# Editing a nanobody against a YjcQ family protein

The target is a YjcQ family protein from Bacillota.

Target sequence: MNRKRAMYALLREIERGNEPTFKDFGLTNEMFGEIVELAMNEKLIADAIVKRAGCGNKVIYVILSNAKITMRGLDYLEENSALKKAYKGVKEIISWIH

Starting nanobody, numbered sequentially along the chain: QVQLVETGGGLVQPGGSLRLSCTASGFTFGRNYLTWYRQAPGKQRELVAVIDSGGDIRNYTDSVRGRFTISRDNTKNMVYLQMNSLKPEDTAVYYCNVVRSSSWGQGTQVTVSS

Here is the predicted structure of the unmutated complex.
Amino acid sequence: MNRKRAMYALLREIERGNEPTFKDFGLTNEMFGEIVELAMNEKLIADAIVKRAGCGNKVIYVILSNAKITMRGLDYLEENSALKKAYKGVKEIISWIH
Amino acid sequence: QVQLVETGGGLVQPGGSLRLSCTASGFTFGRNYLTWYRQAPGKQRELVAVIDSGGDIRNYTDSVRGRFTISRDNTKNMVYLQMNSLKPEDTAVYYCNVVRSSSWGQGTQVTVSS
């Protein structure tokens, strides 16, 4: 899985006001949660929910309904603008990142 | 004010089954993610299961995976928890909720004892 493309697709869809899921990315909850957590930790997005629970502290769900792109996230999209023409939208994420 | 009503709890022997039900009065679950939590005496409330708005995405904590099934019926404004192969450590008060809500119902007691 191409992590740079996955991050770009995530940020672009959140910037567009969309609510992508782990199924749209063809990822497990854990892998999708790790990407969303990285985006939050790097302050590229805000107000996402990544819920971990149980003894293994595994990702149980990810919710992006209130997620917002930050100014730093917009800078990320601009710095990676070469990907803009290649990224075709949510229906193409799986083929684009795998 | 949203009122969550959990039902279906009871006393059951190890290995038994129960089906919990939950609805909200004055509120339609709609497009919200729904959860079940449980709280054993002296412990913090813990997440058990989650289901998305359409019922397509379901997940569980490892302690219940393979034994519990969350489901919902949006036309009846209900969420359910089918609990199979019950163990003494499943003994708790069970609560449903909507993700992002801080309002809780009274819960329903599940007791698994020989």

All structures and outcomes here are computed rather than measured, and every statement about binding rests on a score given to a predicted interface.

## Round 1: N59L

N59L, in the binder's CDR2, is predicted to destabilize the complex severely. In the starting design, binder Asn59 rests against target Ile60 and hydrogen bonds to its backbone. With leucine, the nanobody cannot be placed reliably on the target.

Leucine is close to asparagine in size but has no polar group on its side chain. A likely inference is that the backbone of Ile60 needs a polar partner, which hydrophobic contact cannot replace. The starting design remains the parent sequence, against which the next edit is judged.

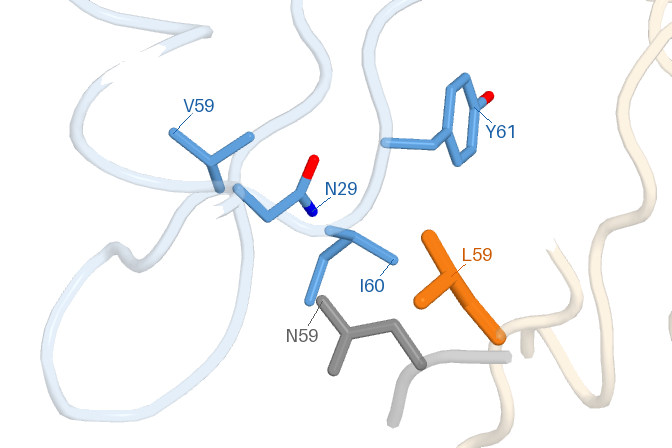
N59L near target Asn29, Val59, Ile60 and Tyr61, with the old side chain in gray, the new one in orange and target residues in blue. In every panel, a dashed line is a polar contact in that particular model; the description keeps to bonds found in a majority of the models.

## Round 2: R100I

R100I, in CDR3, scores far below the parent sequence. Binder Arg100 lies against target Ile49 and Asn66, while the isoleucine variant has no dependable binding geometry.

Arginine's carbon stem and polar tip suit this mix of hydrophobic and polar neighbors. Isoleucine might seem a natural match for target Ile49, but it offers Asn66 nothing polar, and its branching near the backbone may constrain the loop. Arg100 stays.

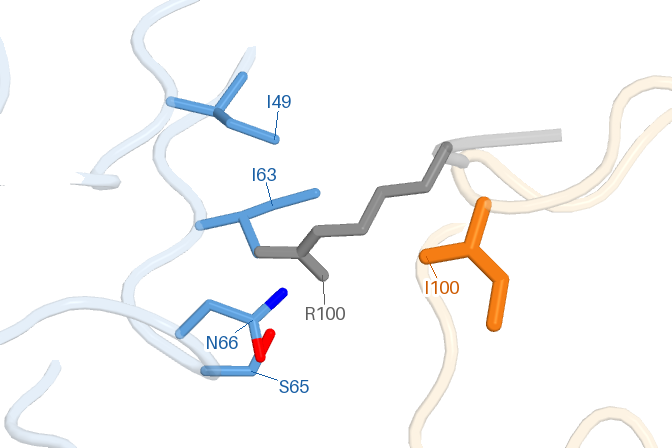
R100I beside target Ile49, Ile63, Ser65 and Asn66.

## Round 3: N59T

The CDR2 edit N59T is far inferior by the score. The hydrogen bond and packing between binder Asn59 and target Ile60 give way to an uncertain arrangement of the two chains.

Threonine can form hydrogen bonds, so polarity alone is not enough. Its hydroxyl sits closer to the main chain than asparagine's amide does and may fall short of the target backbone. The edit is dropped.

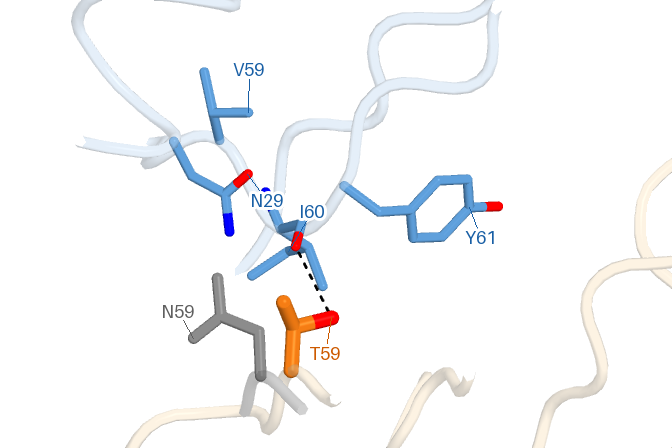
N59T with target Asn29, Val59, Ile60 and Tyr61.

## Round 4: R100H

R100H is predicted to be strongly deleterious. Binder Arg100 in CDR3 touches target Ile49 and Asn66, but no trustworthy complex emerges with histidine.

Histidine is polar, yet its rigid ring cannot bend around neighbors as arginine's chain can. Shape may therefore matter here, although this round does not separate shape from charge or length. The parent sequence is unchanged.

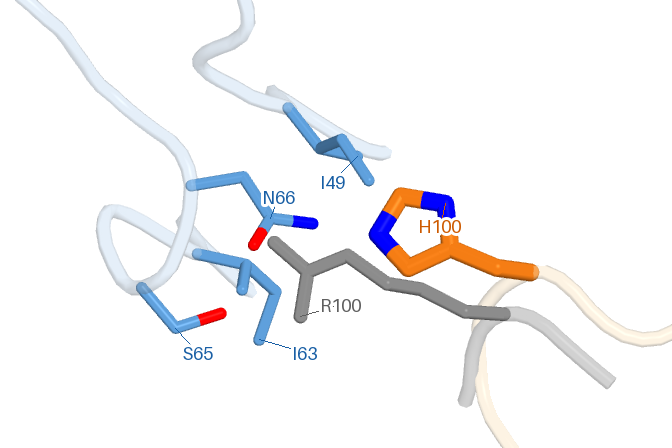
R100H alongside target Ile49, Ile63, Ser65 and Asn66.

## Round 5: N59Q

With N59Q, the design scores below the parent sequence. Glutamine keeps the amide of binder Asn59 and moves it one carbon farther out. Even so, the docking becomes uncertain, and the hydrogen bond to target Ile60 cannot be confirmed.

The penalty is smaller than with leucine or threonine, which suggests that the amide is suitable chemistry held at an unsuitable distance. Hydrogen bonds to a backbone are demanding because the partner has little freedom to move. Asn59 is retained.

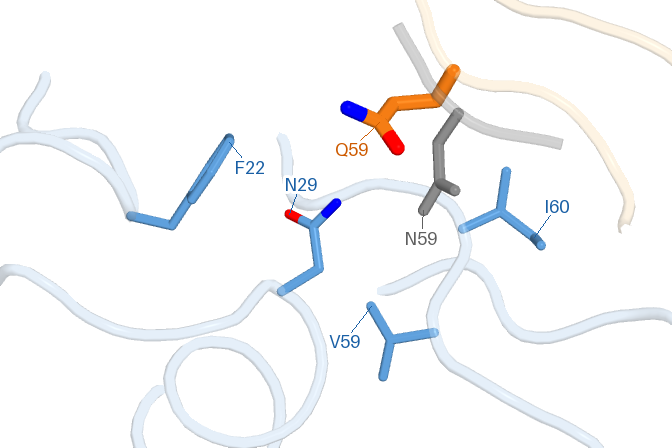
N59Q near target Phe22, Asn29, Val59 and Ile60.

## Round 6: N59K

N59K is predicted to destabilize the complex greatly. Binder Asn59 fits against target Ile60 and its backbone, whereas the lysine variant settles into no convincing position.

Lysine can donate hydrogen bonds, but it does so from the end of a long, charged chain. It probably overshoots the backbone, and partly burying its charge would be costly. The edit is discarded.

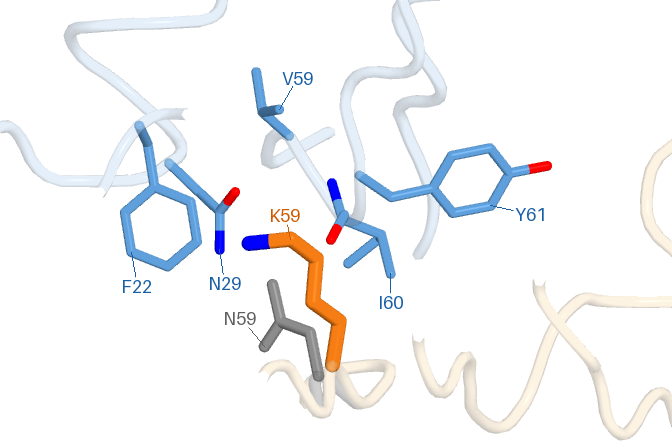
N59K, laid onto the earlier design's pose, with target Phe22, Asn29, Val59, Ile60 and Tyr61.

## Round 7: R31K

R31K, in CDR1, is predicted to be beneficial. Neither arginine nor lysine at binder position 31 makes a lasting contact with the target, and both carry a positive charge.

The contacts do not explain this gain. An indirect effect on the loop is possible but not demonstrated. The Lys31 design becomes the parent sequence.

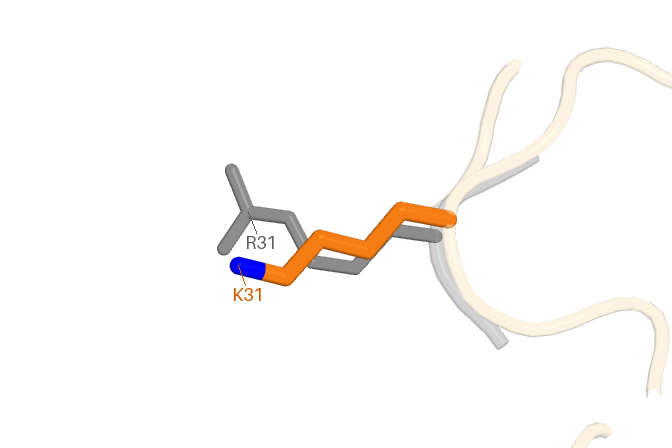
R31K, with no target residue close enough to be drawn.

## Round 8: Y33P

The CDR1 edit Y33P scores far below the parent sequence. Binder Tyr33 presses against target Ile63, and with proline the interface is no longer well defined.

An aromatic ring gives a branched hydrophobic residue such as Ile63 a broad surface to rest on. Proline removes that surface and also restricts the binder's backbone, so either effect could be responsible. Tyr33 stays.

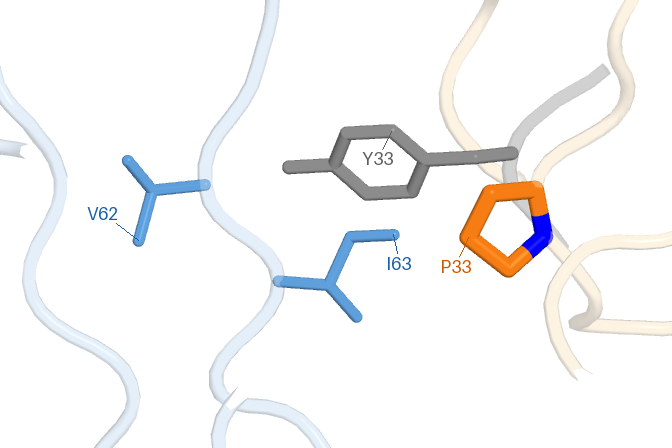
Y33P next to target Val62 and Ile63.

## Round 9: V50K

V50K, in CDR2, is markedly inferior by the score. Binder Val50 sits against target Tyr61, while the lysine variant yields no credible binding mode.

Lysine can interact favorably with an aromatic ring when it has room. Here target Tyr61 is also contacted by binder Leu47 and Val99, so a long, charged side chain probably intrudes on a close hydrophobic cluster. Val50 is kept.

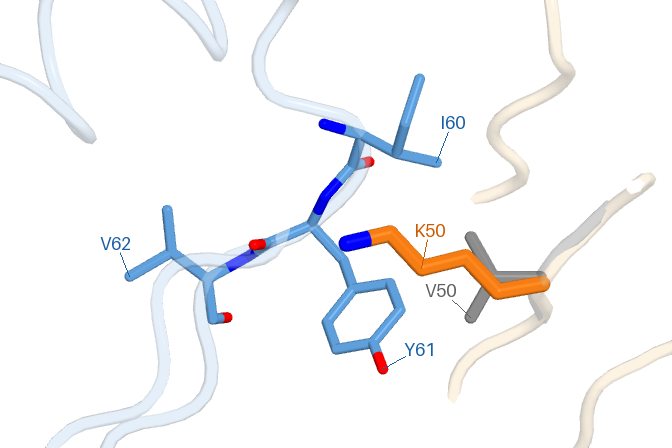
V50K, laid onto the earlier design's pose, beside target Ile60, Tyr61 and Val62.

## Round 10: I57F/R100N

I57F/R100N, which pairs a CDR2 edit with a CDR3 edit, is predicted to stabilize the complex. Binder Ile57 contacts target Thr21 and Phe22. Phe57 keeps Phe22, gives up Thr21 and reaches target Asn29 and Tyr61, placing its ring among aromatic neighbors.

In the current parent sequence, binder Arg100 lies against target Ile49 and Asn66 and also hydrogen bonds to target Ser65. Asn100 only grazes Ile49. Elsewhere, binder Thr61 gains contact with target Gly54, and binder Asp56 loses its backbone hydrogen bond to target Lys23.

The new aromatic packing is a plausible source of the gain, but neither edit is tested alone, so neither can be credited. Arginine is evidently dispensable at position 100 in this setting, perhaps because a small polar residue fits where isoleucine and histidine do not. Both edits enter the parent sequence.

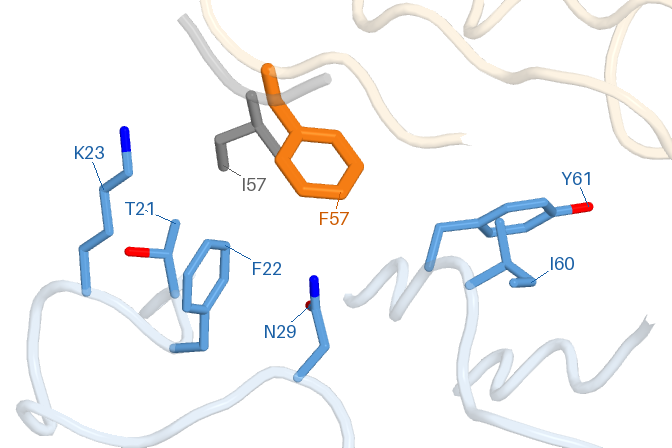
I57F with target Thr21, Phe22, Lys23, Asn29, Ile60 and Tyr61.

## Round 11: Y33R/N59P

Y33R/N59P is predicted to be highly deleterious. The parent sequence has binder Tyr33 on target Ile63 and binder Asn59 bonded to the backbone of target Ile60. The double variant cannot be docked with any assurance.

Arginine brings a charge to a hydrophobic contact, while proline removes the amide and stiffens CDR2. Both positions have already proved sensitive, and the loss cannot be divided between them. Neither edit is kept.

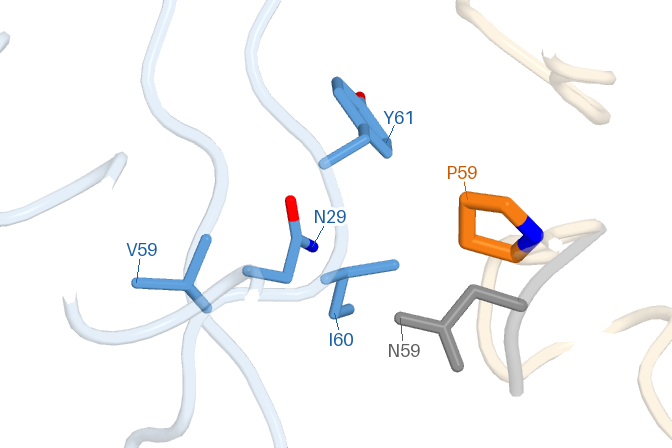
N59P near target Asn29, Val59, Ile60 and Tyr61.

## Round 12: V99F

The design carrying V99F, in CDR3, scores far below the parent sequence. Binder Val99 nestles against target Tyr61 and Ile63, but phenylalanine leaves the placement of the nanobody unresolved.

Both residues are hydrophobic, which points to size or shape as the problem. Valine may already fill the available space, so that a ring would push the surfaces apart. Val99 remains.

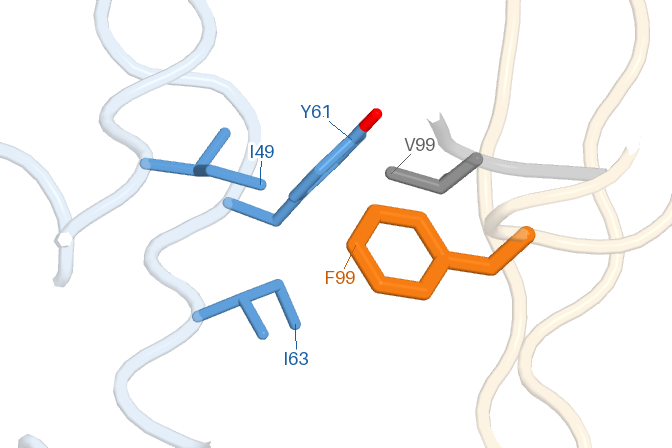
V99F among target Ile49, Tyr61 and Ile63.

## Round 13: Y33N

Y33N is predicted to destabilize the complex sharply. The contact between binder Tyr33 and target Ile63 is replaced by an interface too uncertain to read.

Asparagine is short and polar and would cover little of Ile63. Since it lacks proline's backbone restriction, this result points more directly to the value of the ring. The parent sequence keeps Tyr33.

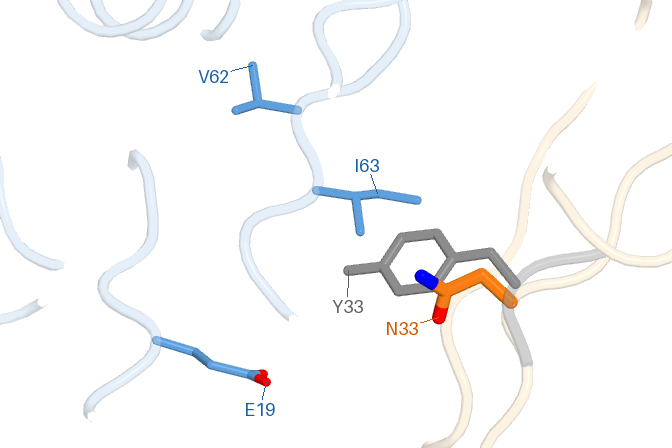
Y33N with target Glu19, Val62 and Ile63.

## Round 14: Y33D

By the score, Y33D is far inferior to the parent sequence. Where binder Tyr33 covers target Ile63, aspartate gives no consistent complex.

A short carboxylate is a poor partner for a hydrocarbon side chain, and nearby target Glu19 could add repulsion. Neutral asparagine also fares badly, however, so lost packing is the simpler inference. The edit is set aside.

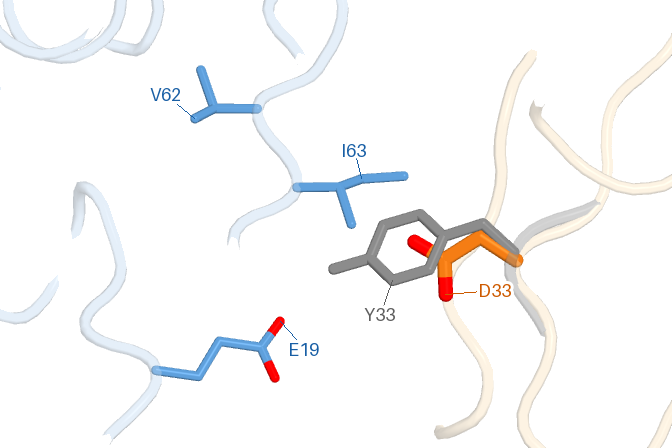
Y33D, laid onto the earlier design's pose, near target Glu19, Val62 and Ile63.

## Round 15: Y33Q/D56K

Y33Q/D56K scores far below the parent sequence. Binder Tyr33 leans on target Ile63, while binder Asp56 in CDR2 no longer has a regular target partner. After the two edits, the orientation of the nanobody is in doubt.

Glutamine reaches farther than asparagine but still lacks an aromatic face. That fits the earlier results at position 33, although the charge reversal at position 56 may contribute as well. Both edits are dropped.

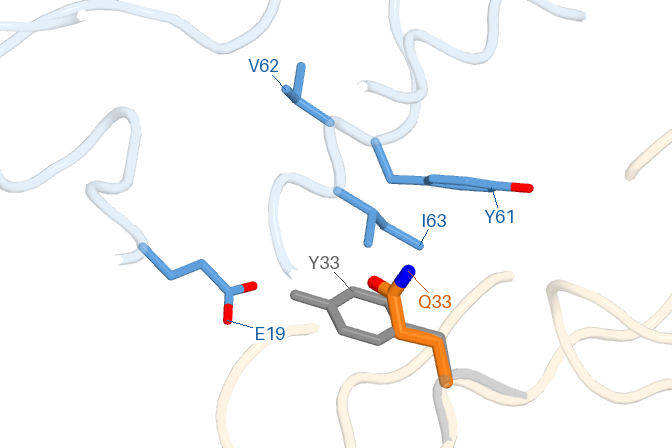
Y33Q, laid onto the earlier design's pose, with target Glu19, Tyr61, Val62 and Ile63.

## Round 16: Y33I/D56E

The pair Y33I/D56E is predicted to be severely deleterious. Binder Tyr33 again gives up its place on target Ile63, Asp56 has no persistent contact to lose, and the variant has no reliable fit to the target.

D56E preserves the charge, so suspicion falls on Y33I, though it is not isolated. If that edit is responsible, hydrophobicity alone is insufficient, and position 33 needs the reach and flatness of a ring. The parent sequence stands.

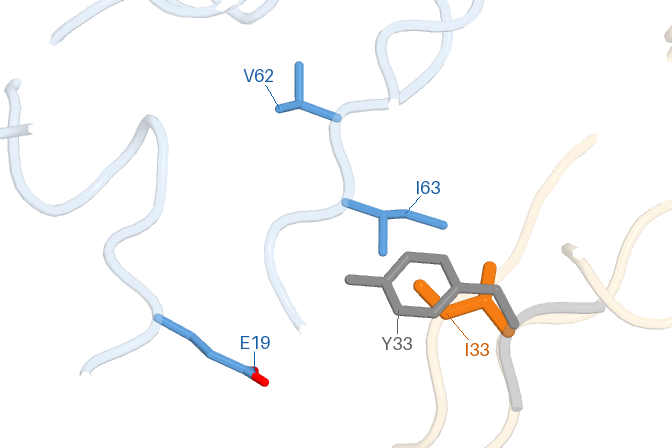
Y33I beside target Glu19, Val62 and Ile63.

## Round 17: Y33W

Y33W is superior to the parent sequence by the score. Binder Tyr33 contacts target Ile63, and Trp33 keeps that contact while extending to target Tyr61.

Tryptophan's fused rings offer a wider flat surface, apparently enough to span both residues. This fits the whole series at position 33, in which every variant without an aromatic ring scores far lower. It also suggests that tyrosine's hydroxyl is not essential. Trp33 joins the parent sequence.

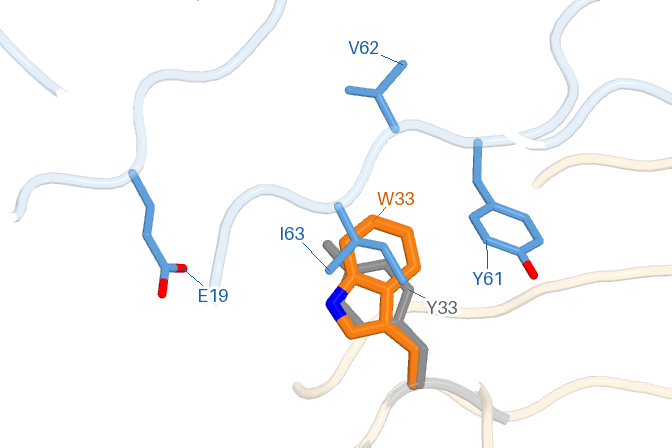
Y33W with target Glu19, Tyr61, Val62 and Ile63.

## Round 18: V50L/N100L

V50L/N100L is predicted to destabilize the complex substantially. Binder Val50 rests on target Tyr61, and binder Asn100 only brushes target Ile49 and Asn66. With both leucines, no clear docking arrangement is found.

Leucine may be too large for the cluster around Tyr61, in line with the result for V50K. At position 100 it puts a hydrophobic group beside a polar residue, as R100I does. Either edit could account for the loss, and neither is carried forward.

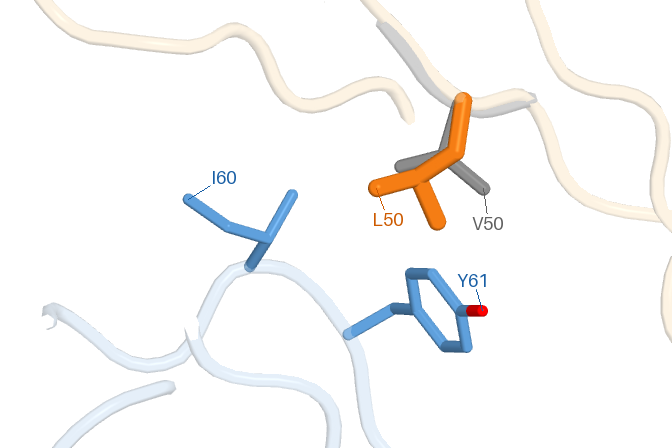
V50L, laid onto the earlier design's pose, next to target Ile60 and Tyr61.

## The resulting design

The best design overall comes from round 17 and carries R31K/Y33W/I57F/R100N. It scores far above the starting nanobody, and its interface is predicted with moderate confidence.

Final sequence: QVQLVETGGGLVQPGGSLRLSCTASGFTFGKNWLTWYRQAPGKQRELVAVIDSGGDFRNYTDSVRGRFTISRDNTKNMVYLQMNSLKPEDTAVYYCNVVNSSSWGQGTQVTVSS

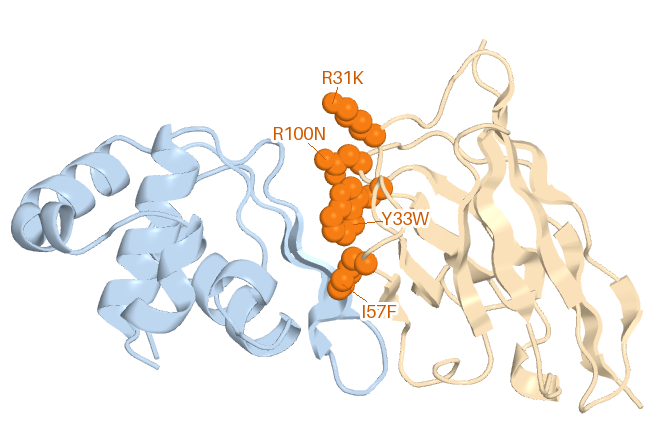
The whole final complex, with the target in pale blue, the binder in pale orange and the side chains that differ from the start as orange spheres.

## What this target wants from a binder

The predictions favor hydrophobic and aromatic packing on the target strand that carries Ile60, Tyr61 and Ile63. A large aromatic side chain is preferred at binder position 33, where tryptophan spans target Tyr61 and Ile63. Binder Phe57 lies against target Phe22 and Tyr61, although its benefit is seen only together with Asn100. Compact valines suit binder positions 50 and 99, which also meet Tyr61.

Binder position 59 favors asparagine, whose amide appears well placed for the backbone of target Ile60. Every replacement tried there scores lower, even glutamine.

The framework contributes too, though no edit tests it. Binder Leu47 contacts target Lys51, Ala53, Ile60 and Tyr61, binder Thr61 rests on target Ala53 and Ile60, and binder Asp62 forms a salt bridge with target Lys58. Binder Lys31 is favored for reasons the contacts do not reveal.

The predictions argue against non-aromatic residues at binder position 33, longer or bulkier side chains at 50 and 99, and any of the tested substitutes for Asn59. At position 100, arginine is accommodated, as is asparagine alongside Phe57, while isoleucine and histidine are disfavored. Added bulk is expected to help only where the target has room and a matching surface to receive it.